# Mutating a minibinder against a DUF2624 domain-containing protein

The target is a DUF2624 domain-containing protein, possibly just one domain of it. Its binding site is formed mainly by helices, with some adjoining loops, and faces a helical minibinder of 93 residues.

Target sequence: MENVHPMIQQIVNQRINQVTADELYQQAVQFGIPISKDQAARVAGRVHGKNINLFDSAGQKTLRQILVEELGQNMAERLNRRFEELMAKYQ

Starting binder: SSSLSAARFRRAIEEYRRKSGNPDVGPILSRLMENFERFLEAKERGDKKARKKALREIYQDLFALWVLEYLNGNLEAFDEFYNIVEDILEEAN

The predicted pose of the binder on its target:
Amino acid sequence: MENVHPMIQQIVNQRINQVTADELYQQAVQFGIPISKDQAARVAGRVHGKNINLFDSAGQKTLRQILVEELGQNMAERLNRRFEELMAKYQ
Amino acid sequence: SSSLSAARFRRAIEEYRRKSGNPDVGPILSRLMENFERFLEAKERGDKKARKKALREIYQDLFALWVLEYLNGNLEAFDEFYNIVEDILEEAN
Repeated sequence: MENVHPMIQQIVNQRINQVTADELYQQAVQFGIPISKDQAARVAGRVHGKNINLFDSAGQKTLRQILVEELGQNMAERLNRRFEELMAKYQ
Repeated sequence: SSSLSAARFRRAIEEYRRKSGNPDVGPILSRLMENFERFLEAKERGDKKARKKALREIYQDLFALWVLEYLNGNLEAFDEFYNIVEDILEEAN
């Protein structure tokens, strides 16, 4: 199994698990992704404190499930497109 | 030449750091520079395993930068930097 450097994992995971509703909403507005403030709050609330590990298949599944359940399949895919592109190069 | 590629890469990092303004990118950019130097060294000695490993670590660093800048709203600066890095990597092979 390919190992990601611990410092990178810590920085990324810490940032994702601390995301706020305001950050999610403002980024969605900036990128033309029509989510509501309530949707952003529900996503942020479900992410916060779950200690998601983006470098683990279980963590990736958890985050994707939250995004799909709160935002819908199509919107979750739009938010994750760049993530999937970079992860594919990592593989 | 490797010294020219390293100088170009370092200049790109310095410009990106200035444009980003995000203090959290510094440690990642330091690692990115080190990993690019490892990539060049591995290429020069023909060590394909080390070269592939360094390239993977470069993309791990870029992914971390992407996450930070996406959440902080600075993706424009990152996208410009990413394109420059991709050009440098393509030329360096």

All structures and effects described here come from computation, not from experiment. Each mutant is made from, and compared with, the current lead, which at first is the starting binder.

## F to G at position 63

What happens when binder helix 3 loses this aromatic ring?

Predicted binding is reduced. Binder F63 rests against target L54, F55, F83, L86 and M87, and the mutant has no reliable docked position. Glycine probably leaves this hydrophobic pocket empty and may loosen the helix.

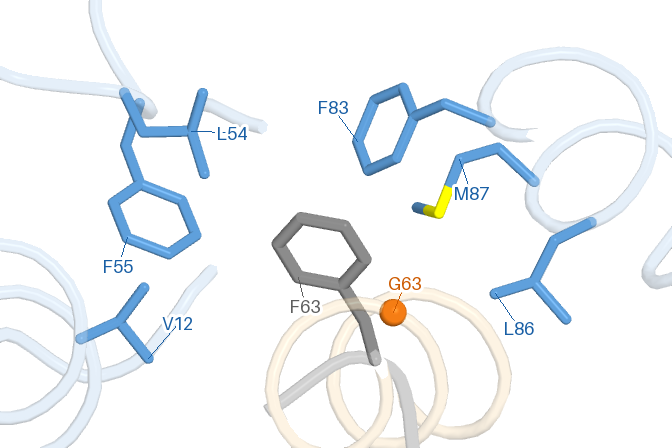
F to G at position 63, with the old side chain gray, the new one orange, and target residues including L54, F55 and F83 blue. These views use one predicted model apiece and draw its polar contacts as dashes; some don't hold up in repeat predictions, and the text doesn't count them.

## D to E at position 61, L to T at 71, Y to I at 82

How do these mutations in helices 3 and 4 fare together?

They reduce predicted binding, and the docking becomes uncertain. In the current lead, D61 grazes target I8, L71 lies against target R15 and I16, and Y82 meets target L86 and hydrogen-bonds to K89. Isoleucine cannot make that bond, but no mutation can be singled out.

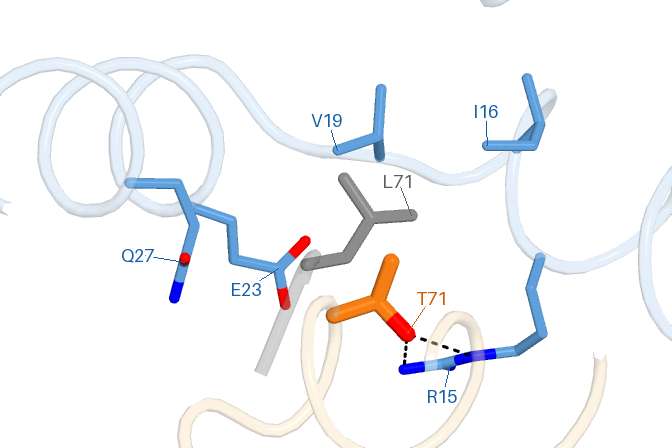
L to T at position 71, near target R15, I16 and V19.

## R to I at position 56, D to H at 79, Y to H at 82

What follows from replacing these polar side chains in helices 3 and 4?

Predicted binding is reduced, with no dependable complex. Binder R56 and D79 form salt bridges with target E2 and R82, respectively, and binder Y82 bonds to target K89. Disturbing these together may be costly, though their separate roles are unresolved.

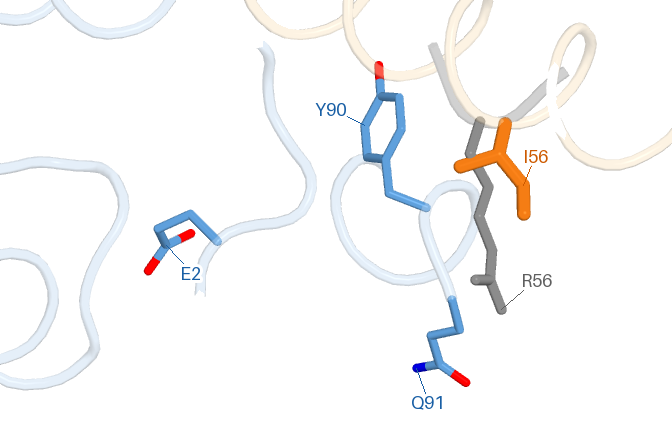
R to I at position 56, near target E2, Y90 and Q91.

## A to V at position 64

What does a slightly larger side chain do here in helix 3?

It reduces predicted binding. Binder A64 only brushes target I8 and V12, yet the valine mutant finds no convincing fit. The gap may be too tight for a branched side chain.

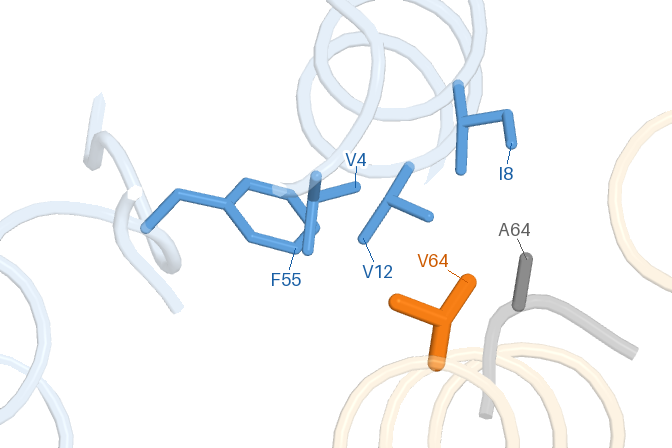
A to V at position 64, near target V4, I8, V12 and F55.

## Y to F at position 70

Does this hydroxyl group in helix 3 matter?

Removing it improves predicted binding, and this mutant becomes the current lead. Binder Y70 sits against target F31, whereas F70 meets target Q27 and L79. A ring with no polar tip may settle more easily into this partly hydrophobic patch.

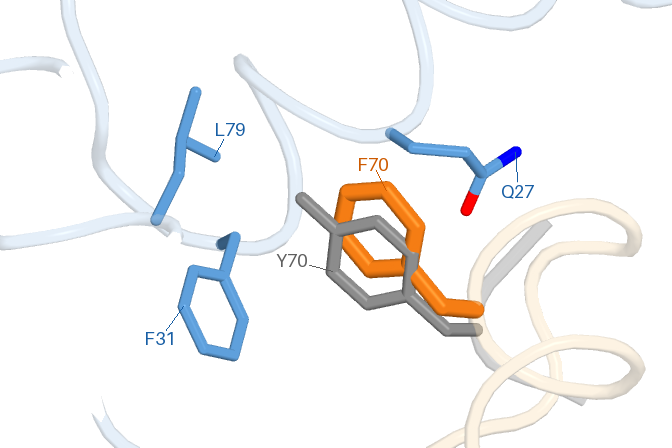
Y to F at position 70, with target Q27, F31 and L79.

## E to D at position 57

What comes of shortening this acidic side chain in helix 3?

Predicted binding is essentially unchanged, so the current lead stays. Neither residue keeps steady contact with the target. Elsewhere, binder P27 picks up target I11, to no evident benefit.

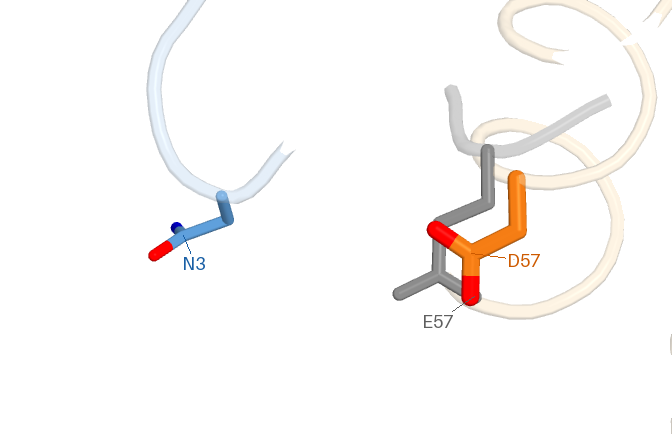
E to D at position 57, near target N3.

## L to E at position 71

How does a negative charge fare at this end of helix 3?

Predicted binding is sharply reduced, and no trustworthy complex emerges. Binder L71 nestles against target R15, I16 and V19, while its backbone hydrogen-bonds to R15. Despite the nearby arginine, the spot appears to need a nonpolar side chain, and burying a charge is costly.

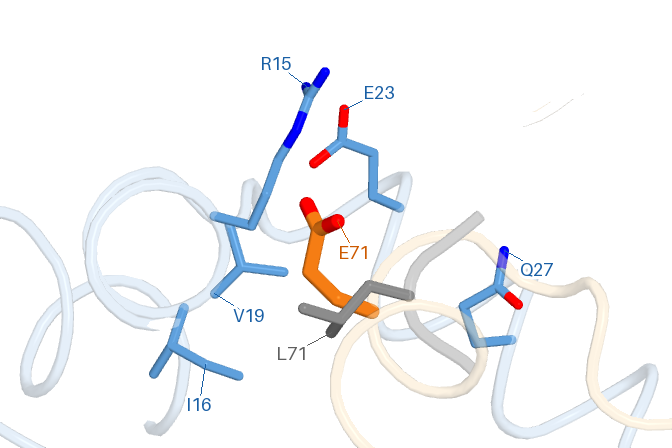
L to E at position 71, near target R15, I16 and V19.

## V to R at position 67, F to M at 70, L to F at 71

What results from changing these helix 3 neighbors at once?

Predicted binding is greatly reduced, leaving the docking unresolved. In the current lead, V67 touches target V12 and L54, F70 touches target Q27 and L79, and L71 touches target R15, I16 and V19. Arginine seems ill suited to V67's hydrophobic surroundings, but any of the mutations could contribute.

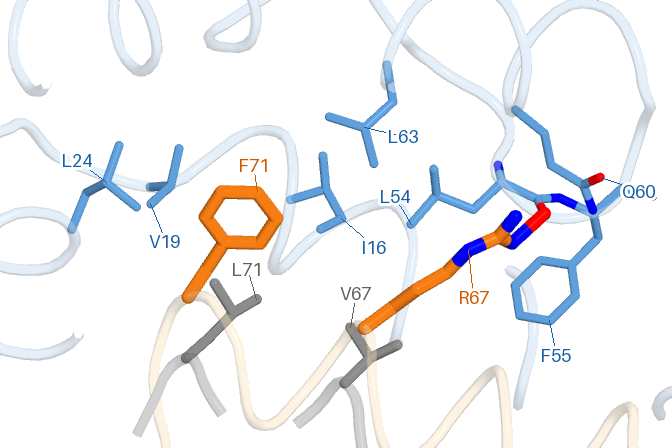
L to F at position 71 and V to R at 67, near target I16, V19, L54 and F55.

## F to M at position 63, V to L at 67, L to K at 71

How does this set along one face of helix 3 compare?

It strongly reduces predicted binding, and the binder has no settled placement. The original residues cover hydrophobic target residues including F83, V12 and I16. Altered shapes at 63 and 67 or the charge at 71 could each spoil that fit.

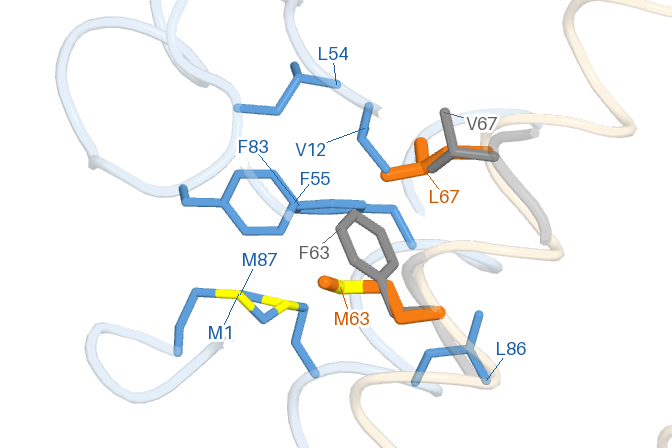
F to M at position 63 and V to L at 67, near target V12, L54, F55 and F83.

## L to W at position 71

What does a large aromatic ring do at this helix 3 position?

Predicted binding is again much reduced, with no credible docking. Tryptophan is hydrophobic, but probably too bulky for leucine's place beside target I16 and V19. Together with the glutamate mutant, this suggests that both size and polarity matter.

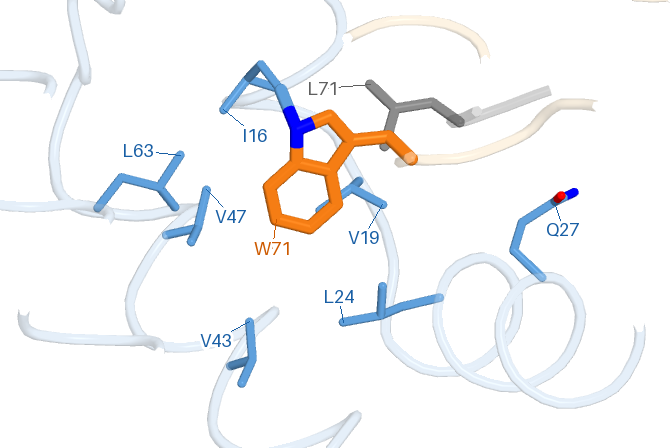
L to W at position 71, near target I16, V19, L24 and Q27.

## I to S at position 28

What is the effect of a small polar residue here in helix 2?

Predicted binding is reduced. Binder I28 leans on target I8, which serine hardly reaches. A new salt bridge between binder D24 and target R15 apparently cannot make up for the lost hydrophobic contact.

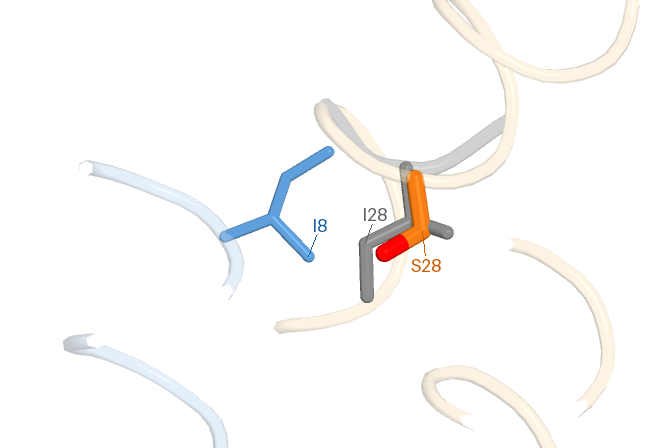
I to S at position 28, beside target I8.

## R to K at position 45

Does the choice of basic residue matter here in helix 2?

Predicted binding is about the same, and the mutation is not kept. Neither side chain steadily engages the target. Binder P27 gains contact with target I11, while binder V67 loses target L54.

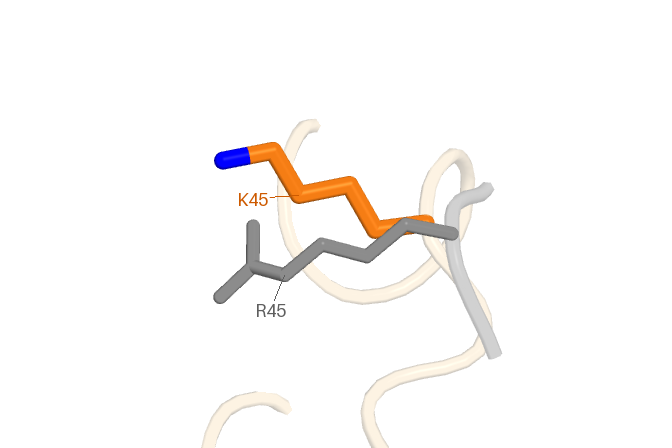
R to K at position 45, with no target residue close enough to draw.

## L to Q at position 62, L to V at 68, G to A at 73

How do these mutations in helix 3 and the following loop fare?

Predicted binding is heavily reduced, and the arrangement of the complex is uncertain. Binder L62 skims target L86, binder L68 covers target I11 and R15, and the backbone of binder G73 hydrogen-bonds to target Q27. Poorer packing or a strained loop could be responsible.

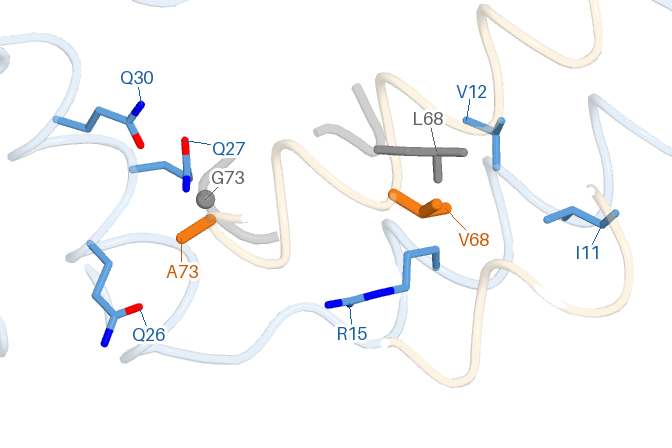
G to A at position 73 and L to V at 68, near target I11, R15 and Q27.

## R to E at position 31

What does reversing this charge in helix 2 do?

It leaves predicted binding roughly unchanged, so the current lead stands. Both residues lie against target H5 and I8, suggesting that the sign of the charge matters little. Binder L71 also gains a backbone hydrogen bond to target Q27.

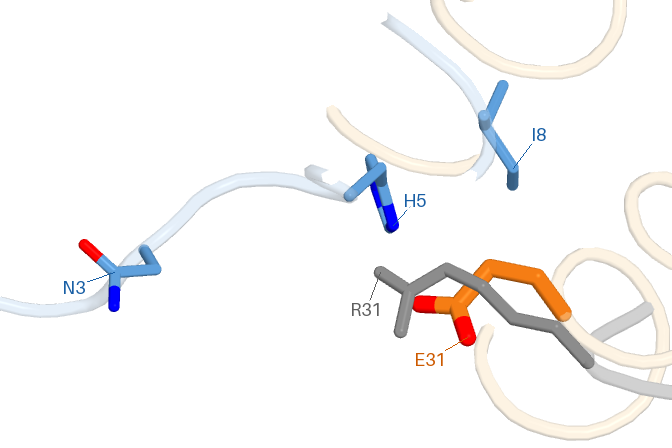
R to E at position 31, with target N3, H5 and I8.

## P to K at position 27, R to A at 56, F to Y at 78

What happens with mutations spread over helices 2, 3 and 4?

Predicted binding is greatly improved, and all three pass into the current lead. Binder K27 lies against target I11, where P27 touches M7. Binder A56 gives up arginine's contacts with target Y90 and Q91, and binder Y78 loses a faint one with target R82.

Binder Y59, Q60 and W66 also lose contact with target K89, Y90 and R82, respectively, so the contacts do not readily explain the gain. Replacing proline may steady helix 2, but no mutation is tested alone.

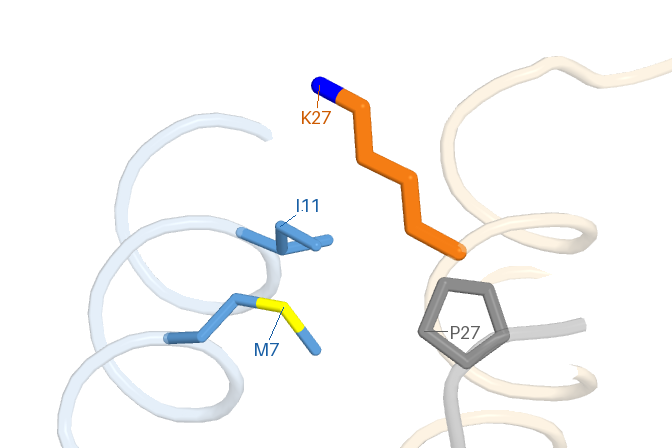
P to K at position 27, with target M7 and I11.

## K to P at position 27, I to L at 28, R to Q at 31

How does the binder respond to this cluster in helix 2?

Predicted binding is greatly reduced, and the binder shifts. Its positions 24, 27 and 28 all let go of target I11, and Q31 keeps target I8 but loses H5 and M7. Binder Y59 and F63 leave target Y90, while binder Q60 gains a hydrogen bond to it and Y59 regains target K89. A weaker hold by helix 2 is a plausible cause, though it cannot be pinned on proline alone.

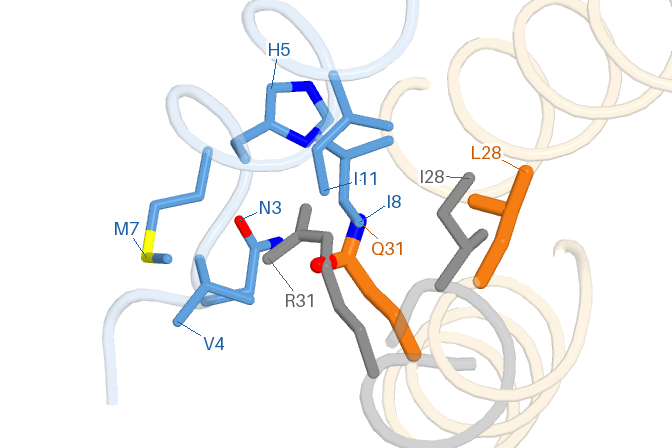
R to Q at position 31 and I to L at 28, near target H5, M7, I8 and I11.

## R to V at position 31

How does a compact nonpolar residue fare at this helix 2 position?

Predicted binding is improved, making this mutant the current lead. Binder V31 keeps arginine's contacts with target H5 and I8 but not M7, and may cover I8 at less cost than a long, charged side chain. Elsewhere, binder Y59 and E86 engage target K89, the latter by a salt bridge. Binder W66 regains target R82, and binder F63 loses target Y90.

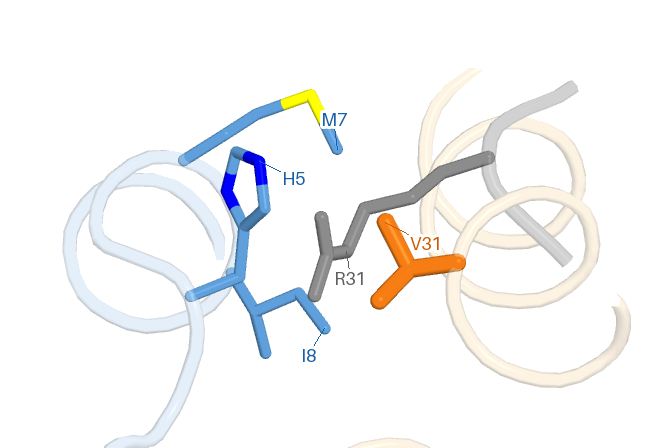
R to V at position 31, with target H5, M7 and I8.

## The best design

The best design has far stronger predicted binding than the start. It carries P to K at position 27, R to V at 31, R to A at 56, Y to F at 70 and F to Y at 78.

Final binder: SSSLSAARFRRAIEEYRRKSGNPDVGKILSVLMENFERFLEAKERGDKKARKKALAEIYQDLFALWVLEFLNGNLEAYDEFYNIVEDILEEAN

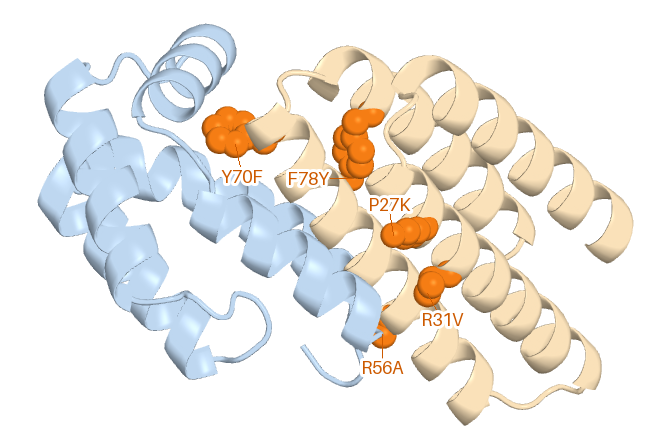
The whole final complex, with the target pale blue, the binder pale orange, and side chains that differ from the start as orange spheres.

## What this target wants from a binder

The predictions favor a closely fitted hydrophobic face on binder helix 3. It has an aromatic F63 against target L54, F83 and L86, a small A64, a medium-sized nonpolar L71 against target R15 and I16, and phenylalanine over tyrosine at 70. Binder W66, V67 and L68 complete this face, though none is tested alone.

On helix 2, they favor nonpolar I28 and V31 against target I8. Binder K27 reaches target I11, but its support comes only from combined mutations. At the rim, binder N72 hydrogen-bonds to target R15 and binder E86 pairs with target K89, while conservative swaps at binder positions 45 and 57 make little difference.

The predictions argue against emptying the pocket at binder position 63, enlarging 64 to valine, placing charge or great bulk at 71, and making 28 small and polar.